# Side-chain swaps in a minibinder against a Vipunavirus protein

The target was a PD(D/E)XK endonuclease domain-containing protein from Vipunavirus: MDSTFQGYIGEMKAKAYFAALGYYVFSDDSGNSPVDFLVMKDGIVKKVQVKSTRGRNKADTGWEVQLKSVRTNKTANKVKHFDNTAQDFLFVYFPEIDKYKLLISSEITQKAAMLVKDIELR

The starting design was a 90-residue minibinder: EPPEFRLVFEFKQPPSGSPVKLTFQYSSGELLFLYESEALGERRFIRIKGSSKEDIKKSLRRKLRRVAKKVGISDEDVEEVLREVERKLR

This is the structural model for those sequences.
Amino acid sequence: MDSTFQGYIGEMKAKAYFAALGYYVFSDDSGNSPVDFLVMKDGIVKKVQVKSTRGRNKADTGWEVQLKSVRTNKTANKVKHFDNTAQDFLFVYFPEIDKYKLLISSEITQKAAMLVKDIELR
Amino acid sequence: EPPEFRLVFEFKQPPSGSPVKLTFQYSSGELLFLYESEALGERRFIRIKGSSKEDIKKSLRRKLRRVAKKVGISDEDVEEVLREVERKLR
């Protein structure tokens, strides 16, 4: 699967999820960042970050969700660790099984990666 | 350092009178600028960050003027929005 479409599908599913819960969905003004958006309900604005993963853990019991971002440049990789205060929700899409999990960002303590076990995704 | 705040402004877009709504929400050095235009069928946001309140104000002025041209808010109303939002950023 094209990695561009994986992110796009994940964003579309996330927006639909929040719309079904009665939120108005606000897209980034540029229109070029499909993985971040805002939702509003009763005048309260919340931030949503979307991630997608195909990565399995070694034990093959769940999905590894990359939380850090790594940018490769000419001389070194730059790593930005997960900031659990930068958004209100983390919506994780699992394209291989077409499932998702909504996480409350402030409850995430990991900085680099986390595991979502198969049993959590009934 | 400025207290958290939220401001909402509603306008009618000439000539149709279609509603335009602006929402500004400030927290922890970040100003979220949300706009809704019925005529354009759009709900969009801009994140405004800066190393200082002055940087935030400069960015706000530029972005609000651009959005106002797009959604049909008068220069007079833009200046009123700027005065109110900048007062809260003090």
């Amino acid at each position: 699967m094209d990695s561009t479409f994986q992110g796009y599908i994940g964003e579309m599913k996330a927006k639909a999820y929040f719309a079904a819960l009665g939120y108005y969905v606000f897209s980034d003004d540029s229109g070029n960042s499909p993985v971040d958006f805002l939702v509003m309900k009763d005048g309260i604005v919340k931030k949503v970050q979307v991630k997608s993963t195909r990565g399995r853990n070694k034990a093959d019991t769940g999905w590894e969700v990359q939380l850090k971002s790594v940018r490769t440049n000419k001389t070194a990789n730059k790593v930005k660790h997960f900031d659990n205060t930068a958004q209100d929700f983390l919506f994780v899409y699992f394209p291989e099984i077409d499932k998702y999990k909504l996480l409350i960002s402030s409850e995430i303590t990991q900085k680099a990666a986390m595991l979502v076990k198969d049993i959590e995704l009934r | 350092e400025p207290p958290e705040f939220r401001l909402v402004f509603e306008f009618k877009q000439p000539p149709s009178g279609s509603p335009v709504k602006l929402t500004f929400q400030y927290s922890s050095g970040e100003l979220l600028f949300l706009y809704e235009s019925e005529a354009l069928g759009e709900r969009r946001f801009i994140r405004i960050k800066g190393s200082s309140k002055e940087d935030i104000k400069k960015s706000l002025r530029r972005k609000l003027r651009r959005v106002a041209k797009k959604v049909g808010i008068s220069d007079e109303d833009v200046e009123e929005v700027l005065r109110e939002v900048e007062r809260k950023l003090r």

All structures and binding effects described here were computed predictions, not measurements.

The site lay mostly on the target's strands, where Tyr24, Phe26, Phe37, Leu38 and Val45 offered a largely hydrophobic surface, accompanied by charged Lys47 and, in a loop, Asp29. The binder's fourth strand paired with the backbone of target Ser27 and Asp29, while its other strands and first helix supplied further contacts.

Each candidate was compared with the parent, meaning the best design so far. Residues below belong to the binder unless marked as the target's.

## Candidate 1: Asn25, Phe30 and Gln45

With asparagine in place of Gln25, phenylalanine in place of Glu30 and glutamine in place of Phe45, predicted affinity was far lower. No reliable complex emerged. In the parent, Gln25 touched target Val45, Glu30 formed a salt bridge with target Lys47, and Phe45 nestled among target Phe26, Phe37 and Leu38. Polar glutamine probably suited those hydrophobic neighbours poorly, although any of the swaps could have contributed.

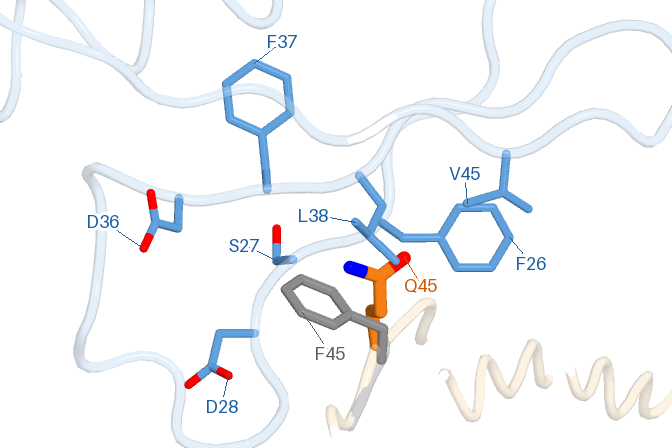
Glutamine (orange) in place of Phe45 (gray), overlaid on the parent's pose near target Phe26, Phe37 and Leu38 (blue). Here and below, any dashes link polar atoms that lie close in one sampled model; the text counts only contacts that most of the models share.

## Candidate 2: Gln34, Lys36 and Met45

Given glutamine in place of Leu34, lysine in place of Glu36 and methionine in place of Phe45, the binder was predicted to fall far short of the parent. It could not be placed with confidence. The original residues had all rested against target Phe26, so disturbing the packing around that ring was a plausible cause.

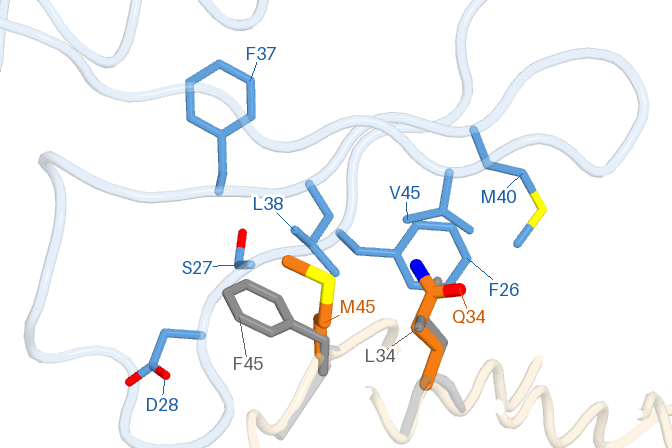
Methionine in place of Phe45 and glutamine in place of Leu34, overlaid on the parent's pose near target Phe26, Leu38 and Val45.

## Candidate 3: Tyr44, Ile45 and Gln66

Introducing tyrosine in place of Arg44, isoleucine in place of Phe45 and glutamine in place of Arg66 gave much looser predicted binding. The binding geometry became uncertain. Arg44 had leaned on target Asp29, and Arg66 had formed a salt bridge to it from the first helix. Losing these positive charges may have mattered, as may exchanging a flat ring for a branched side chain.

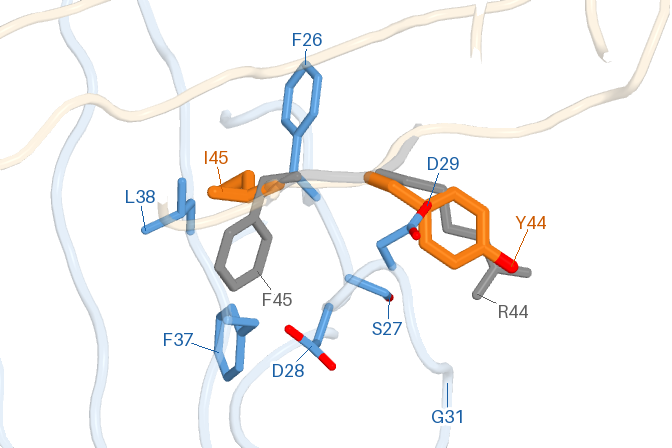
Isoleucine in place of Phe45 and tyrosine in place of Arg44, overlaid on the parent's pose near target Phe26, Asp29 and Phe37.

## Candidate 4: Glu46

Once glutamate stood in place of Ile46, computed affinity was lower. Both side chains lay against target Asp29 from the fourth strand, but glutamate brought like charges together. Repulsion probably outweighed a new salt bridge between Arg44 and the same aspartate.

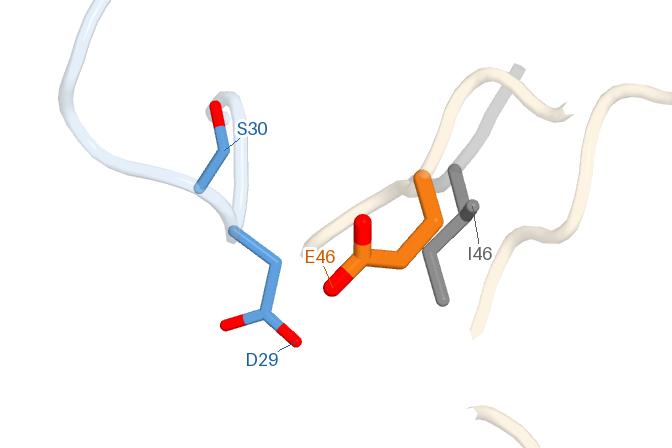
Glutamate in place of Ile46, with target Asp29 and Ser30.

## Candidate 5: Arg30, His35 and Glu66

With arginine in place of Glu30, histidine in place of Tyr35 and glutamate in place of Arg66, the modelled binder underperformed the parent. The charge reversals removed the original salt bridges to target Lys47 and Asp29. His35 kept a hydrogen bond to that aspartate but lost tyrosine's packing, and Gln25 and Leu34 also lost hydrophobic contacts. New salt bridges from Arg44 and Lys70 to target Asp29 apparently did not compensate.

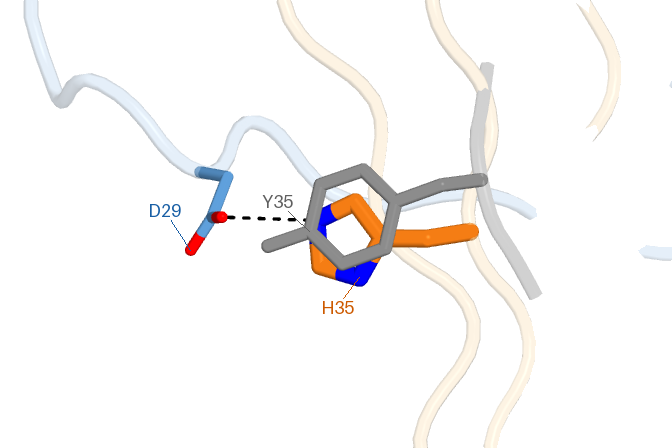
Histidine in place of Tyr35, with target Asp29.

## Candidate 6: Leu30

Putting leucine in place of Glu30 loosened predicted binding. The salt bridge from this third-strand position to target Lys47 disappeared, and leucine found no lasting partner. Binder Arg47 gained salt bridges to target Asp28 and Asp36 but also approached the positive target Lys47. The result suggested that this lysine was best met by an acid.

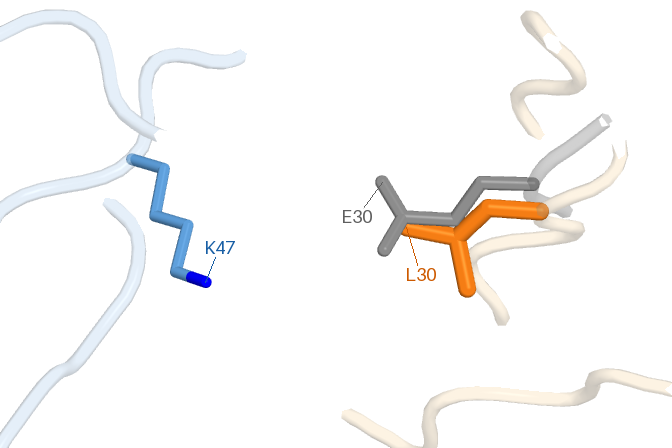
Leucine in place of Glu30, with target Lys47.

## Candidate 7: Ala43

With alanine in place of Arg43, expected affinity was lower. The backbone hydrogen bond to target Ser27 and the contact with target Phe26 survived, but contact with target Tyr24 did not. Arginine's long side chain probably helped by covering aromatic surface beyond alanine's reach.

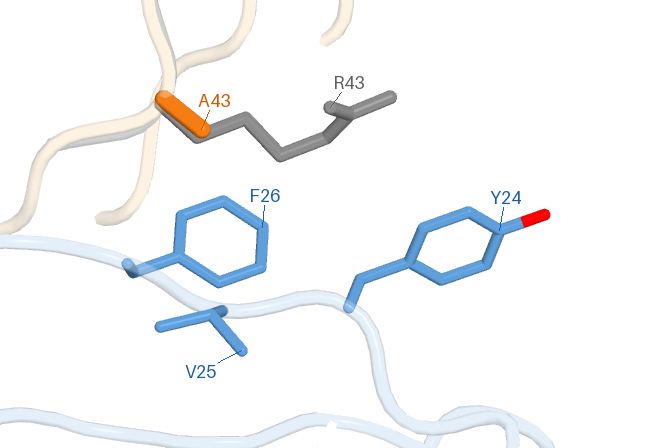
Alanine in place of Arg43, with target Tyr24, Val25 and Phe26.

## Candidate 8: Ala34

The binder carrying alanine in place of Leu34 was predicted to underperform the parent. From the third strand, leucine had spanned target Phe26, Leu38 and Val45, whereas alanine reached only the phenylalanine. The smaller side chain likely left this hydrophobic patch poorly filled.

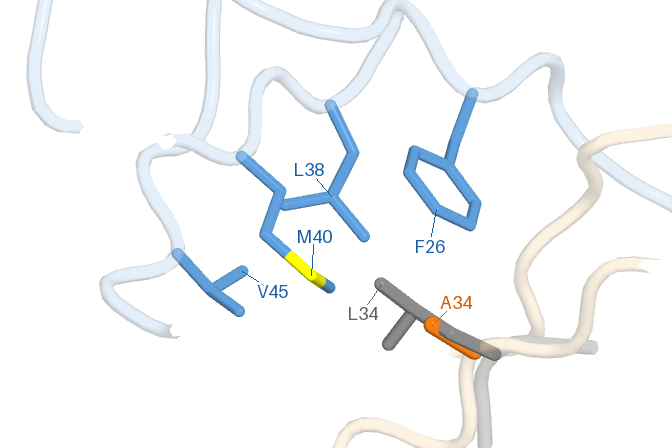
Alanine in place of Leu34, with target Phe26, Leu38 and Val45.

## Candidate 9: Arg25, Pro36 and Tyr43

Introducing arginine in place of Gln25, proline in place of Glu36 and tyrosine in place of Arg43 weakened modelled binding. Tyr43 preserved its predecessor's contacts, and Arg47 gained one with target Ser33. However, Arg25 only grazed target Val45 and Lys47, and Pro36 lost touch with target Phe26. Proline lacks a backbone amide hydrogen and may also have disturbed the third strand, though its effect was not isolated.

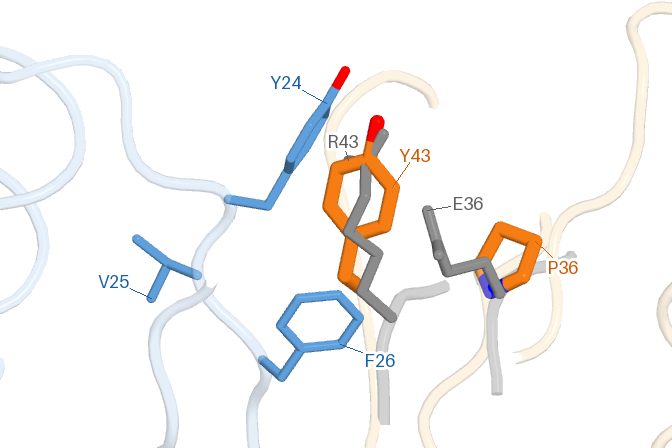
Tyrosine in place of Arg43 and proline in place of Glu36, with target Tyr24, Val25 and Phe26.

## Candidate 10: Ile35

Once isoleucine was in place of Tyr35, predicted affinity fell. Tyrosine had both lain against target Asp29 and hydrogen-bonded to it, while isoleucine, which has no hydroxyl, merely brushed target Phe26. Leu34 also lost contact with target Leu38 and Val45. These losses seemingly outweighed a new salt bridge from Arg44 to target Asp29.

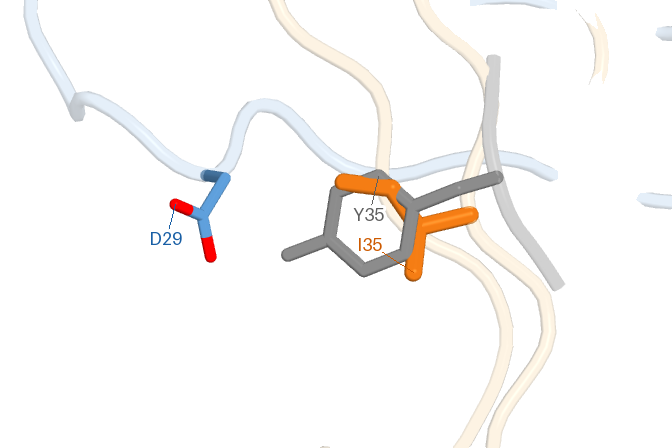
Isoleucine in place of Tyr35, with target Asp29.

## Candidate 11: His6, Phe32 and Lys45

With histidine in place of Arg6, phenylalanine in place of Leu32 and lysine in place of Phe45, the binder was predicted to perform far worse than the parent. No trustworthy arrangement of the chains resulted. Arg6 had hydrogen-bonded to the backbone of target Gly43, and Leu32 had rested on target Leu38 and Lys47. Burying a charge where Phe45 had sat was probably costly, but the other swaps could have shared the blame.

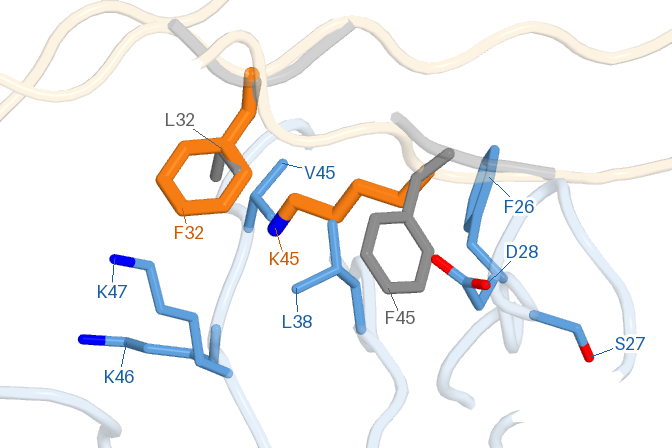
Lysine in place of Phe45 and phenylalanine in place of Leu32, overlaid on the parent's pose near target Phe26, Leu38 and Lys47.

## Candidate 12: Arg36

Putting arginine in place of Glu36 gave looser computed binding. The side chain's contact moved from target Phe26 to target Tyr24. Proline at this position had also lost the phenylalanine, hinting that the original contact was worth keeping.

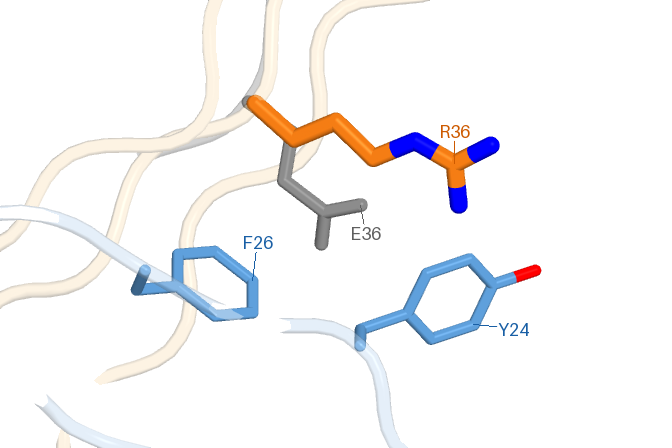
Arginine in place of Glu36, with target Tyr24 and Phe26.

## Candidate 13: Lys30

With lysine in place of Glu30, predicted affinity was lower. The salt bridge to target Lys47 vanished, and no stable contact replaced it. Because neutral leucine had also fared worse, the missing attraction was a simpler explanation than repulsion alone.

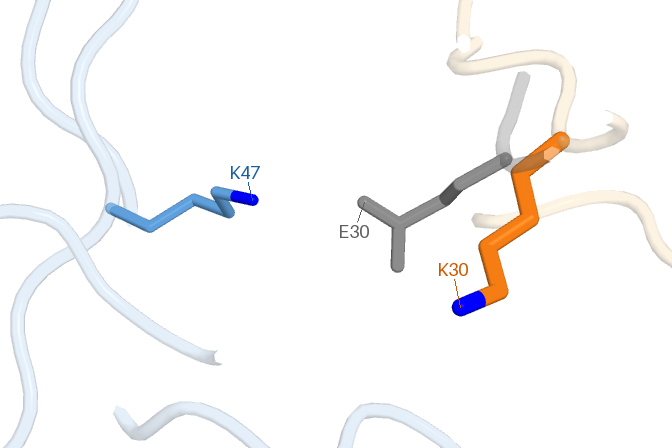
Lysine in place of Glu30, with target Lys47.

## Candidate 14: Leu47

The binder carrying leucine in place of Arg47 was predicted to outperform the parent. From the fourth strand, arginine had only skimmed target Asp36, Leu38 and Lys47, whereas leucine settled against Pro34 in a target loop. The gain plausibly came from nonpolar contact with the proline ring, perhaps helped by removing a positive charge near target Lys47. This candidate replaced the starting design as the parent.

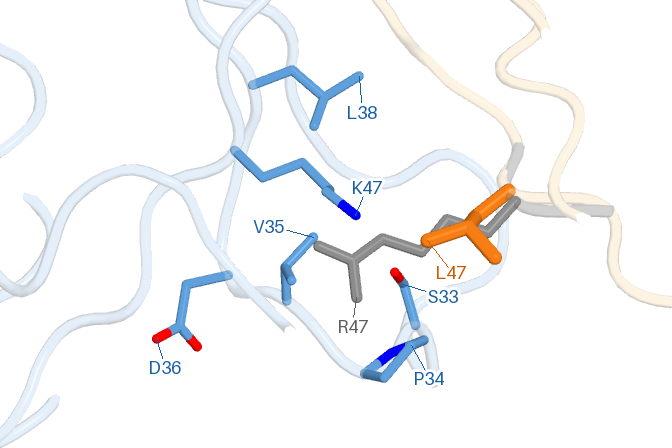
Leucine in place of Arg47, with target Pro34, Asp36, Leu38 and Lys47.

## Candidate 15: Gln6, Glu16 and Lys44

Introducing glutamine in place of Arg6, glutamate in place of Ser16 and lysine in place of Arg44 tightened predicted binding. Gln6 kept the hydrogen bond to the backbone of target Gly43 without arginine's packing, and Lys44 lay against target Asp29 as Arg44 had. Loop position 16 made no persistent target contact before or after. The contacts did not explain the gain, and no single swap could be credited. All three were carried forward with Leu47 as the new parent.

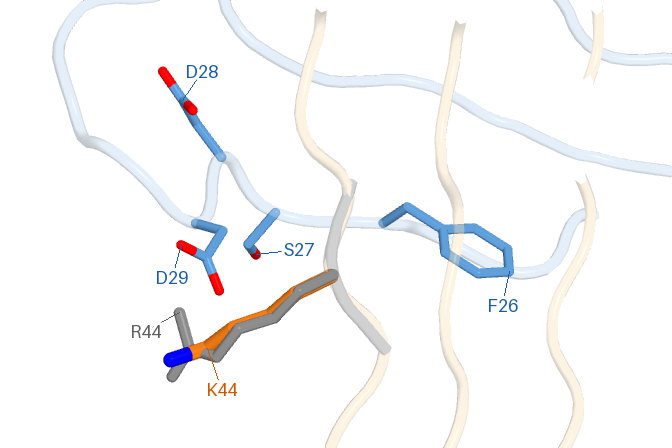
Lysine in place of Arg44, with target Phe26, Ser27, Asp28 and Asp29.

## Candidate 16: Thr52, Glu75 and Arg84

With threonine in place of Ser52, glutamate in place of Asp75 and arginine in place of Glu84, expected affinity was essentially unchanged. Position 52 lay in a loop and the others in the second helix. None engaged the target steadily in either design, which probably explained the small effect. The parent was retained.

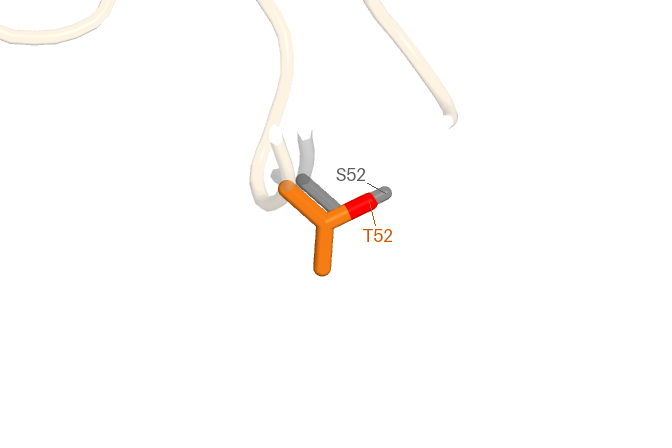
Threonine in place of Ser52, with no target residue near enough to show.

## The resulting design

Candidate 15 was the best overall, with this sequence: EPPEFQLVFEFKQPPEGSPVKLTFQYSSGELLFLYESEALGERKFILIKGSSKEDIKKSLRRKLRRVAKKVGISDEDVEEVLREVERKLR

It differed from the start by Gln6, Glu16, Lys44 and Leu47, and was predicted to bind far better, through a confidently modelled interface.

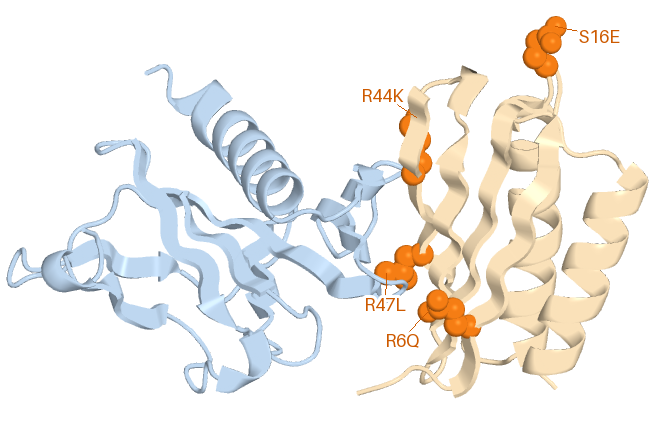
The whole final complex, with the target pale blue, the binder pale orange and side chains that differ from the start as orange spheres.

## What the target wants from a binder

The predictions favored a fourth strand paired with the backbone of target Ser27 and Asp29, with phenylalanine at position 45 against target Phe26, Phe37 and Leu38. Every candidate lacking Phe45 fared far worse, although it was never swapped alone. Around it, they favored leucine at 34 for the hydrophobic patch, a long side chain at 43 to reach target Tyr24, and leucine at 47 against target Pro34.

Among polar residues, the predictions favored glutamate at 30 opposite target Lys47, glutamate at 36 beside target Phe26, and tyrosine at 35 bonded to target Asp29. The best design also kept Arg66 paired with that aspartate, while Gln6, Glu16 and Lys44 were supported only as a group. The changes to avoid, by these predictions, were replacing Phe45, trimming positions 34 or 43 to alanine, giving up Glu30, Tyr35 or Glu36, and placing an acid next to target Asp29.